# Side-chain replacements in a minibinder against Hsp20

The target is the bacterial heat-shock protein Hsp20: MSITHDPFQGLRIFEDAVTRLMSEPRTARPWSPAVDILESENELVVKADLPDVKENDIDVQVERQTLTIRGERKFEKDENAGFHRIERSYDSFLRSFAVPSTVETEKVAAEYKNGVLTVRLPKKEAAKPRQVKIQVANGQ

The starting design is a 64-residue minibinder: SYERNRRLAEKMFEFLINNGKATYEYAEIQLKRMAKHFKTFFDKFPDWTDDEIFDQLIMLILNA

Structure prediction before any mutation:
Amino acid sequence: MSITHDPFQGLRIFEDAVTRLMSEPRTARPWSPAVDILESENELVVKADLPDVKENDIDVQVERQTLTIRGERKFEKDENAGFHRIERSYDSFLRSFAVPSTVETEKVAAEYKNGVLTVRLPKKEAAKPRQVKIQVANGQ
Amino acid sequence: SYERNRRLAEKMFEFLINNGKATYEYAEIQLKRMAKHFKTFFDKFPDWTDDEIFDQLIMLILNA
């Protein structure tokens, strides 16, 4: 099979994904936690609101330039209590984000504290901004 | 709405470019077709949010 320039390759990849997504049986949609993504000189930081999730129920993966955050928040029924209102999302959650090539994927780290998952994605040394020093020439 | 579907198409197109799967060649044609696919999706699954469809598509594209 000859591989030549194809300006519509991306569109076909997208259309194949949509076709697969629309063909799958759906009984419920996943919980979609709120996320902030912050960038500094040395790193990208992803913060996901995952309150009341057990750390062991959180899975963070970086593969093929994709950060995936997935897991589960279980609904715990208390036999001694009734419910007036249930508004929180439960069961599975999934978020995914593209990881730029400027990130050193082997140094990605995650921490879960106070209901917030923090994923730190350090930049490669060559990708960090450099301040250009201006030298003043005094030709007197 | 078309504006919603267009914004999703632009976000998806940027993702594809950043991951080396697309270029800006024929961008308007590609964006219009992608927006139509988002419309078709939401016609069938109106309760899905923008992030939900986007995250699921990202996963499928990167695992293909």

All structures and outcomes described here are computed predictions, not laboratory measurements.

## The target's helix and strands

The first mutant, M34I, alters a methionine in the binder's second helix that rests against target L11 and F14. It is a far poorer predicted binder than the starting design, which remains the current lead. The mutant cannot be placed reliably on the target. Isoleucine is also hydrophobic, but it is shorter and branches near the backbone, so it probably cannot follow this surface as flexible methionine does.

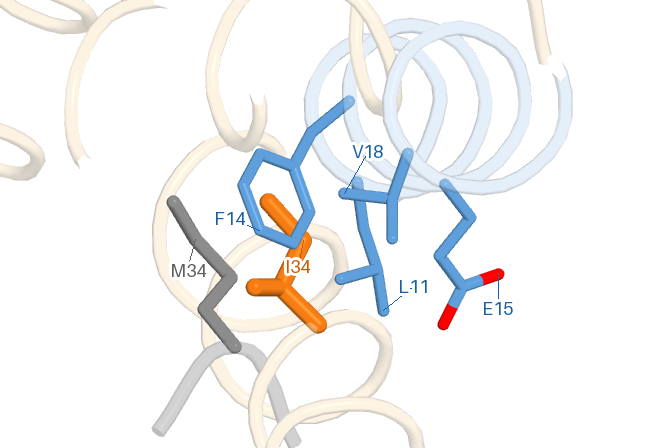
M34I is overlaid on the earlier pose, with the old side chain gray, the new one orange, and target L11, F14, E15 and V18 blue. Here and below, any dashes link polar atoms that lie close in one sampled model; the description keeps to bonds found in a majority of the models.

D55E lengthens an acidic side chain in the binder's third helix that lies against target R95 and forms a salt bridge with it. The modelled interaction is essentially unchanged, and the replacement is not kept. Glutamate preserves the bridge, hydrogen-bonds to target S32 and touches L94. Either acid seems able to pair with the arginine, and the added contacts bring no evident benefit.

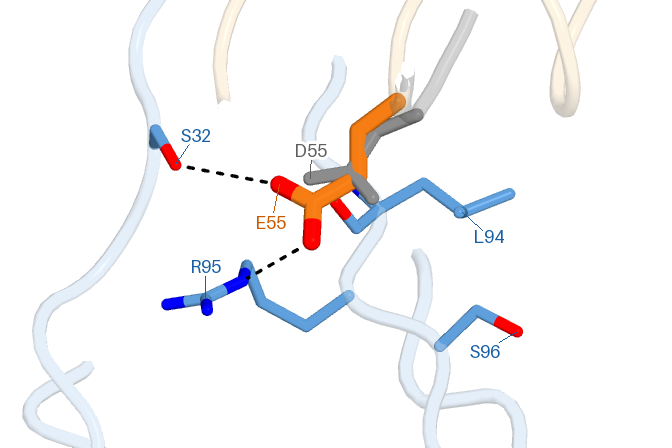
D55E is shown with target S32, L94, R95 and S96.

N19Q extends an amide in the binder's first helix that only grazes target A98. This mutant outperforms the start in silico and becomes the current lead. The glutamine lies against target R64, suggesting that one more methylene group brings a useful surface within reach.

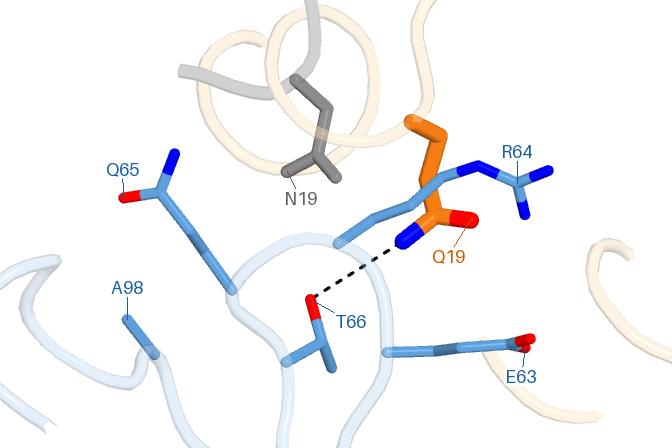
N19Q appears beside target E63, R64, Q65, T66 and A98.

## Around the target's loops

I29N, made on the N19Q design, puts a polar residue in the second helix where isoleucine lightly brushes target F8. The modelled interaction gets much weaker, and no dependable bound arrangement emerges. So slight a contact hardly explains the loss. Asparagine is a poor helix former and may unsettle the helix that presents binder Q30, R33 and M34 to the target.

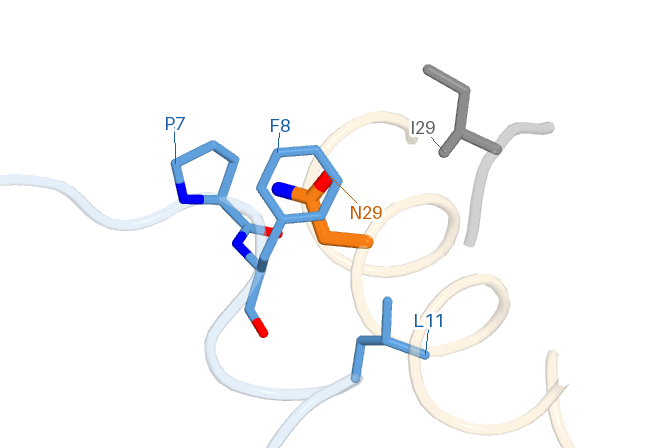
I29N is superimposed on the earlier pose near target P7, F8 and L11.

N18Q lengthens a first-helix asparagine that has only glancing contact with target R64 and Q65. By the score, it is inferior to the current lead. Glutamine skims the same target residues and T66, so the contacts offer no clear explanation. The same exchange that helps at position 19 hurts one residue away.

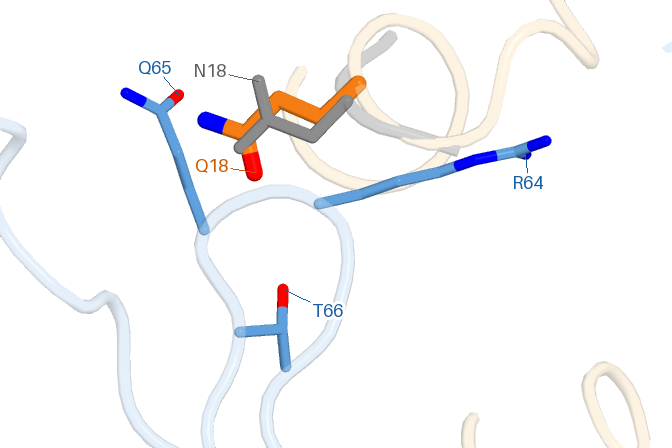
N18Q is drawn with target R64, Q65 and T66.

D47W falls in the loop between the binder's second and third helices, where the aspartate's backbone hydrogen-bonds to target R29. The mutant underperforms badly in silico, and its position on the target is uncertain. Although tryptophan has the same backbone atoms, a small polar side chain may be needed to maintain the loop's shape.

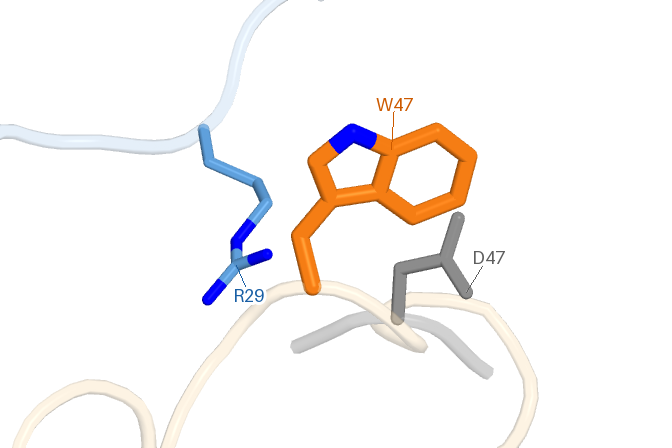
D47W is laid over the earlier pose next to target R29.

## The hydrophobic surfaces

I58V trims a third-helix isoleucine that sits against target L94 and S96. The result is a better predicted binder, making N19Q+I58V the current lead. Valine retains only the contact with target S96, so added contacts cannot account for the gain. The smaller side chain may let the helix settle more comfortably against the strand.

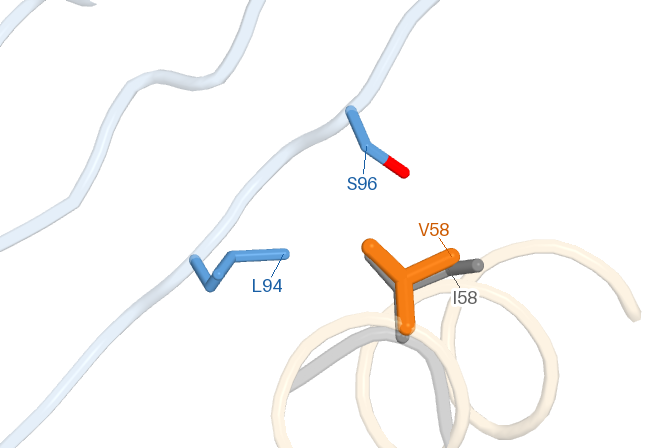
I58V faces target L94 and S96.

F38N replaces a second-helix aromatic ring that leans on target F14. The modelled interaction gets weaker. Asparagine scarcely reaches that residue, while binder F45 loses target M22 and binder V58 loses target S96. A small amide is probably a poor partner for a nonpolar ring, and the gap may loosen packing farther away.

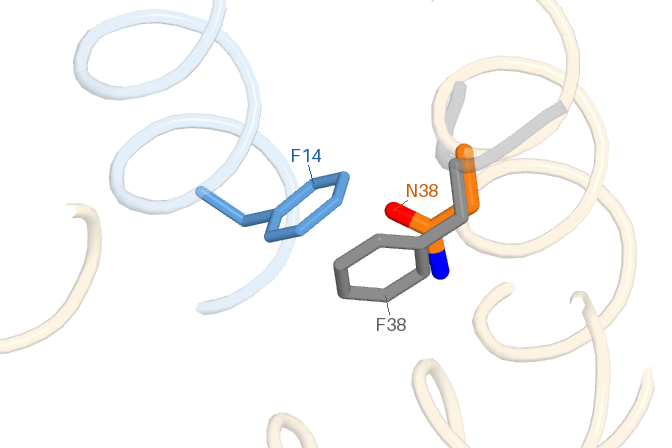
F38N is shown opposite target F14.

L57F enlarges a third-helix leucine nestled among target F14, A17, V18 and L21. The mutant is about level with the current lead by the score, so leucine stays. Phenylalanine meets the same residues, and binder H37 gains target V18, but binder F45, Q56 and I61 lose target M22, L21 and A17, respectively. The site appears to accommodate the ring through adjustments that cancel any advantage.

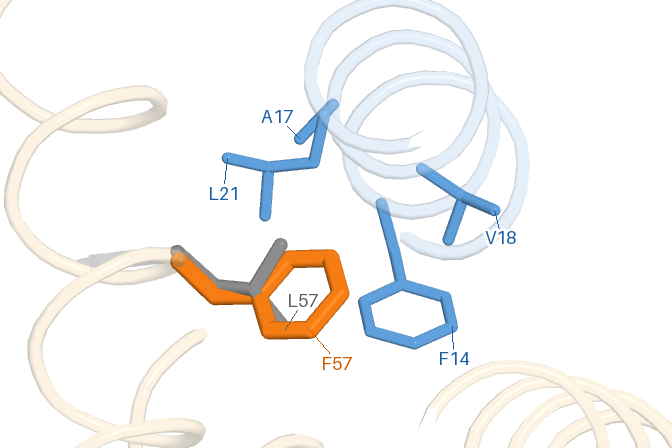
L57F sits among target F14, A17, V18 and L21.

## Near target R29 and T66

E52F puts an aromatic ring in place of a third-helix glutamate that forms a salt bridge with target R29. Predicted binding is far poorer. The ring rests on target S32, and both the bridge and the backbone hydrogen bond from binder D47 to R29 disappear. New contacts from binder H37 and F41 to target V18 do not compensate. The acid likely holds the arginine where the binder's loop can also engage it.

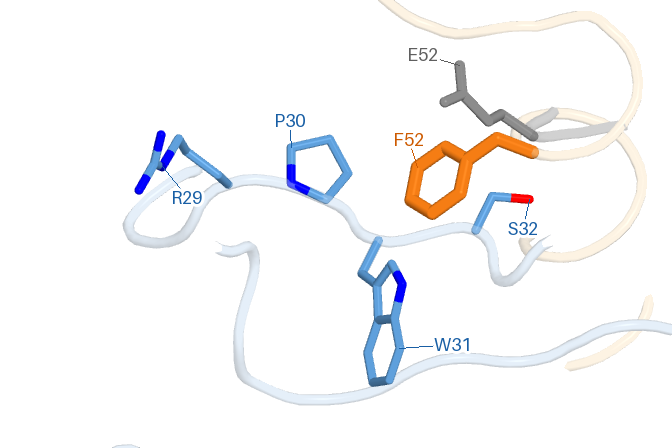
E52F is pictured with target R29, P30, W31 and S32.

N18S shortens the first-helix asparagine, which in the current lead rests against target Q65. This mutant underperforms in silico. Serine only brushes target R64 and T66, and binder W48 loses contact with target R26. Since a longer and a shorter polar residue both fare worse, asparagine's size and shape may suit this spot.

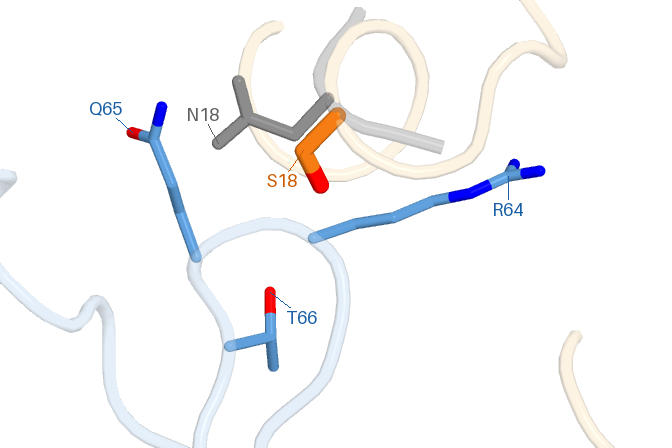
N18S lies near target R64, Q65 and T66.

F15M exchanges a first-helix phenylalanine, seated against target T66, for a flexible chain. The modelled interaction gets far weaker. Methionine makes no lasting target contact, binder N18 loses target Q65, and binder Q19 loses both its contact with target R64 and its hydrogen bond to T66. Binder M59 does gain target F93, but the rigid ring seems necessary to brace the first helix against this patch.

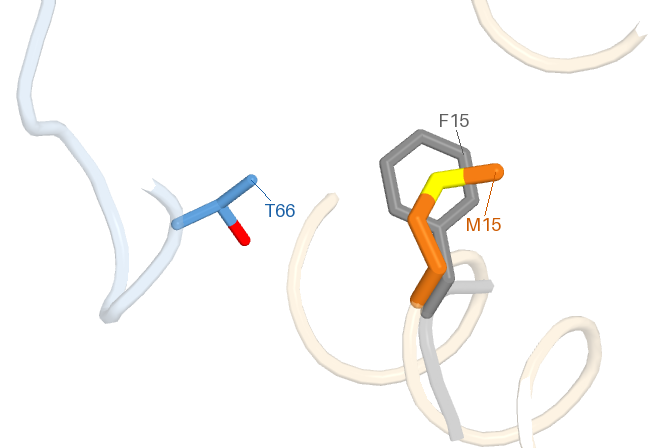
F15M is displayed beside target T66.

## The end of the target's helix

T40F introduces a bulky ring where a second-helix threonine just grazes target M22. The mutant is far inferior by the score and has no trustworthy placement on the target. The faint original contact does not explain this, though the ring may crowd its surroundings. A light contact need not mean there is room to fill.

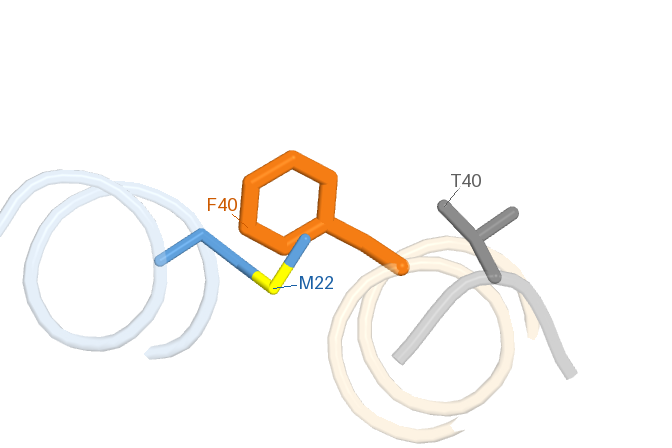
T40F is overlaid on the earlier pose by target M22.

F41L reduces the neighbouring binder side chain, which presses on target L21 and M22. The modelled interaction gets stronger, and N19Q+I58V+F41L becomes the current lead. Leucine keeps both partners and adds target V18. Binder T40 now settles on target M22, while binder K44 touches target R26 and hydrogen-bonds to the backbone of E24. A smaller hydrophobic residue may allow a closer approach here, outweighing the loss of earlier contacts from binder N18 and Q19 to target R64, Q65 and T66.

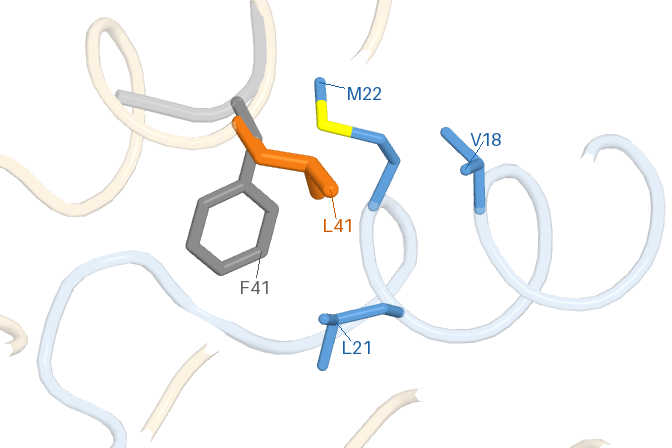
F41L is shown against target V18, L21 and M22.

## The margins of the interface

L62A cuts back a leucine near the binder's C-terminus that only skims target T68, R70 and L94. It is a poorer predicted binder than the current lead. Alanine keeps just a faint touch on target R70. Binder Q19 loses a backbone hydrogen bond to target R64, and binder W48 loses its packing and hydrogen bond with target A28. The leucine's bulk may help position the binder despite its modest direct contacts.

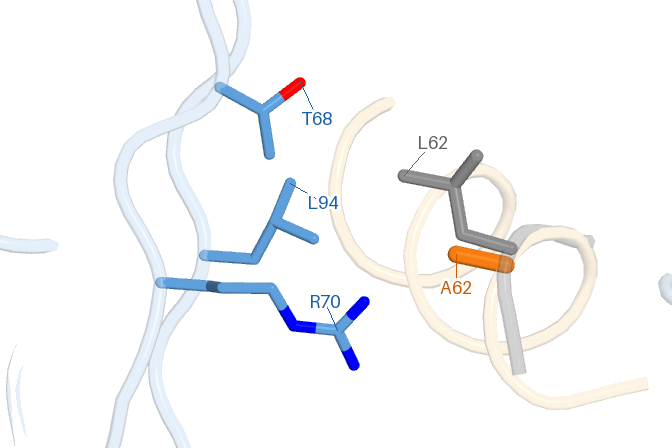
L62A appears with target T68, R70 and L94.

K21Y changes the loop after the binder's first helix, where lysine lies along target I13 and shares a backbone-to-backbone hydrogen bond with target G10. In silico, the mutant underperforms by a wide margin. Tyrosine finds no stable contact and the binder shifts, breaking links from its Q19, K44 and W48 to target R64, R26 and A28, respectively. The ring may not fit where the slender lysine lets the backbones meet.

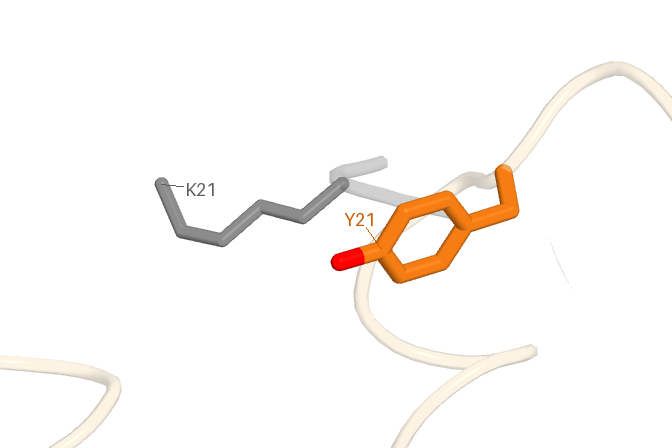
K21Y is shown with the old binder superimposed on the new pose and no target residue near enough to draw.

## The whole interface

The best design overall is N19Q+I58V+F41L, a far better predicted binder than the start, with a confidently modelled interface: SYERNRRLAEKMFEFLINQGKATYEYAEIQLKRMAKHFKTLFDKFPDWTDDEIFDQLVMLILNA

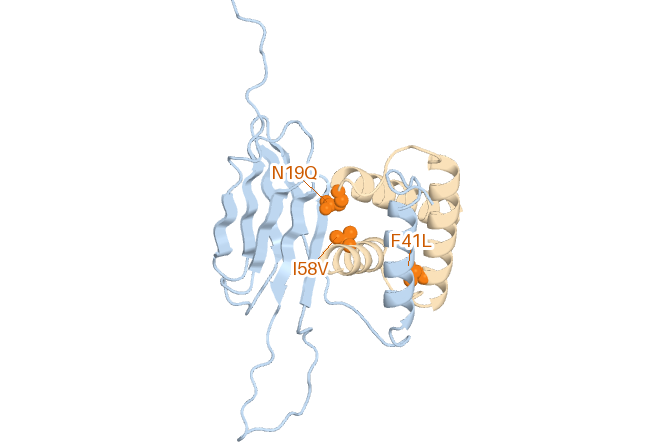
The final complex has the target in pale blue and the binder in pale orange, with the side chains changed by N19Q+I58V+F41L as orange spheres.

The predictions favor a hydrophobic face against the target helix from L11 to M22, supplied by binder M12, M34, F38, L41, L57, L60 and I61. Shape matters within this face. Methionine is preferred to isoleucine at 34, phenylalanine to asparagine at 38, and leucine to phenylalanine at 41, while 57 accepts either leucine or phenylalanine. Toward the target's strands and the loop at R64, they favor a binder with an aromatic ring at 15, asparagine at 18, glutamine at 19, compact valine at 58 and leucine at 62.

Around this core, the favored design pairs acids at binder 52 and 55 with target R29 and R95, and keeps binder K21 and D47 with their backbone hydrogen bonds. The predictions argue against large aromatic residues at binder positions 21, 40, 47 and 52, and against trading the hydrophobic side chains at 29 and 38 for a small polar one.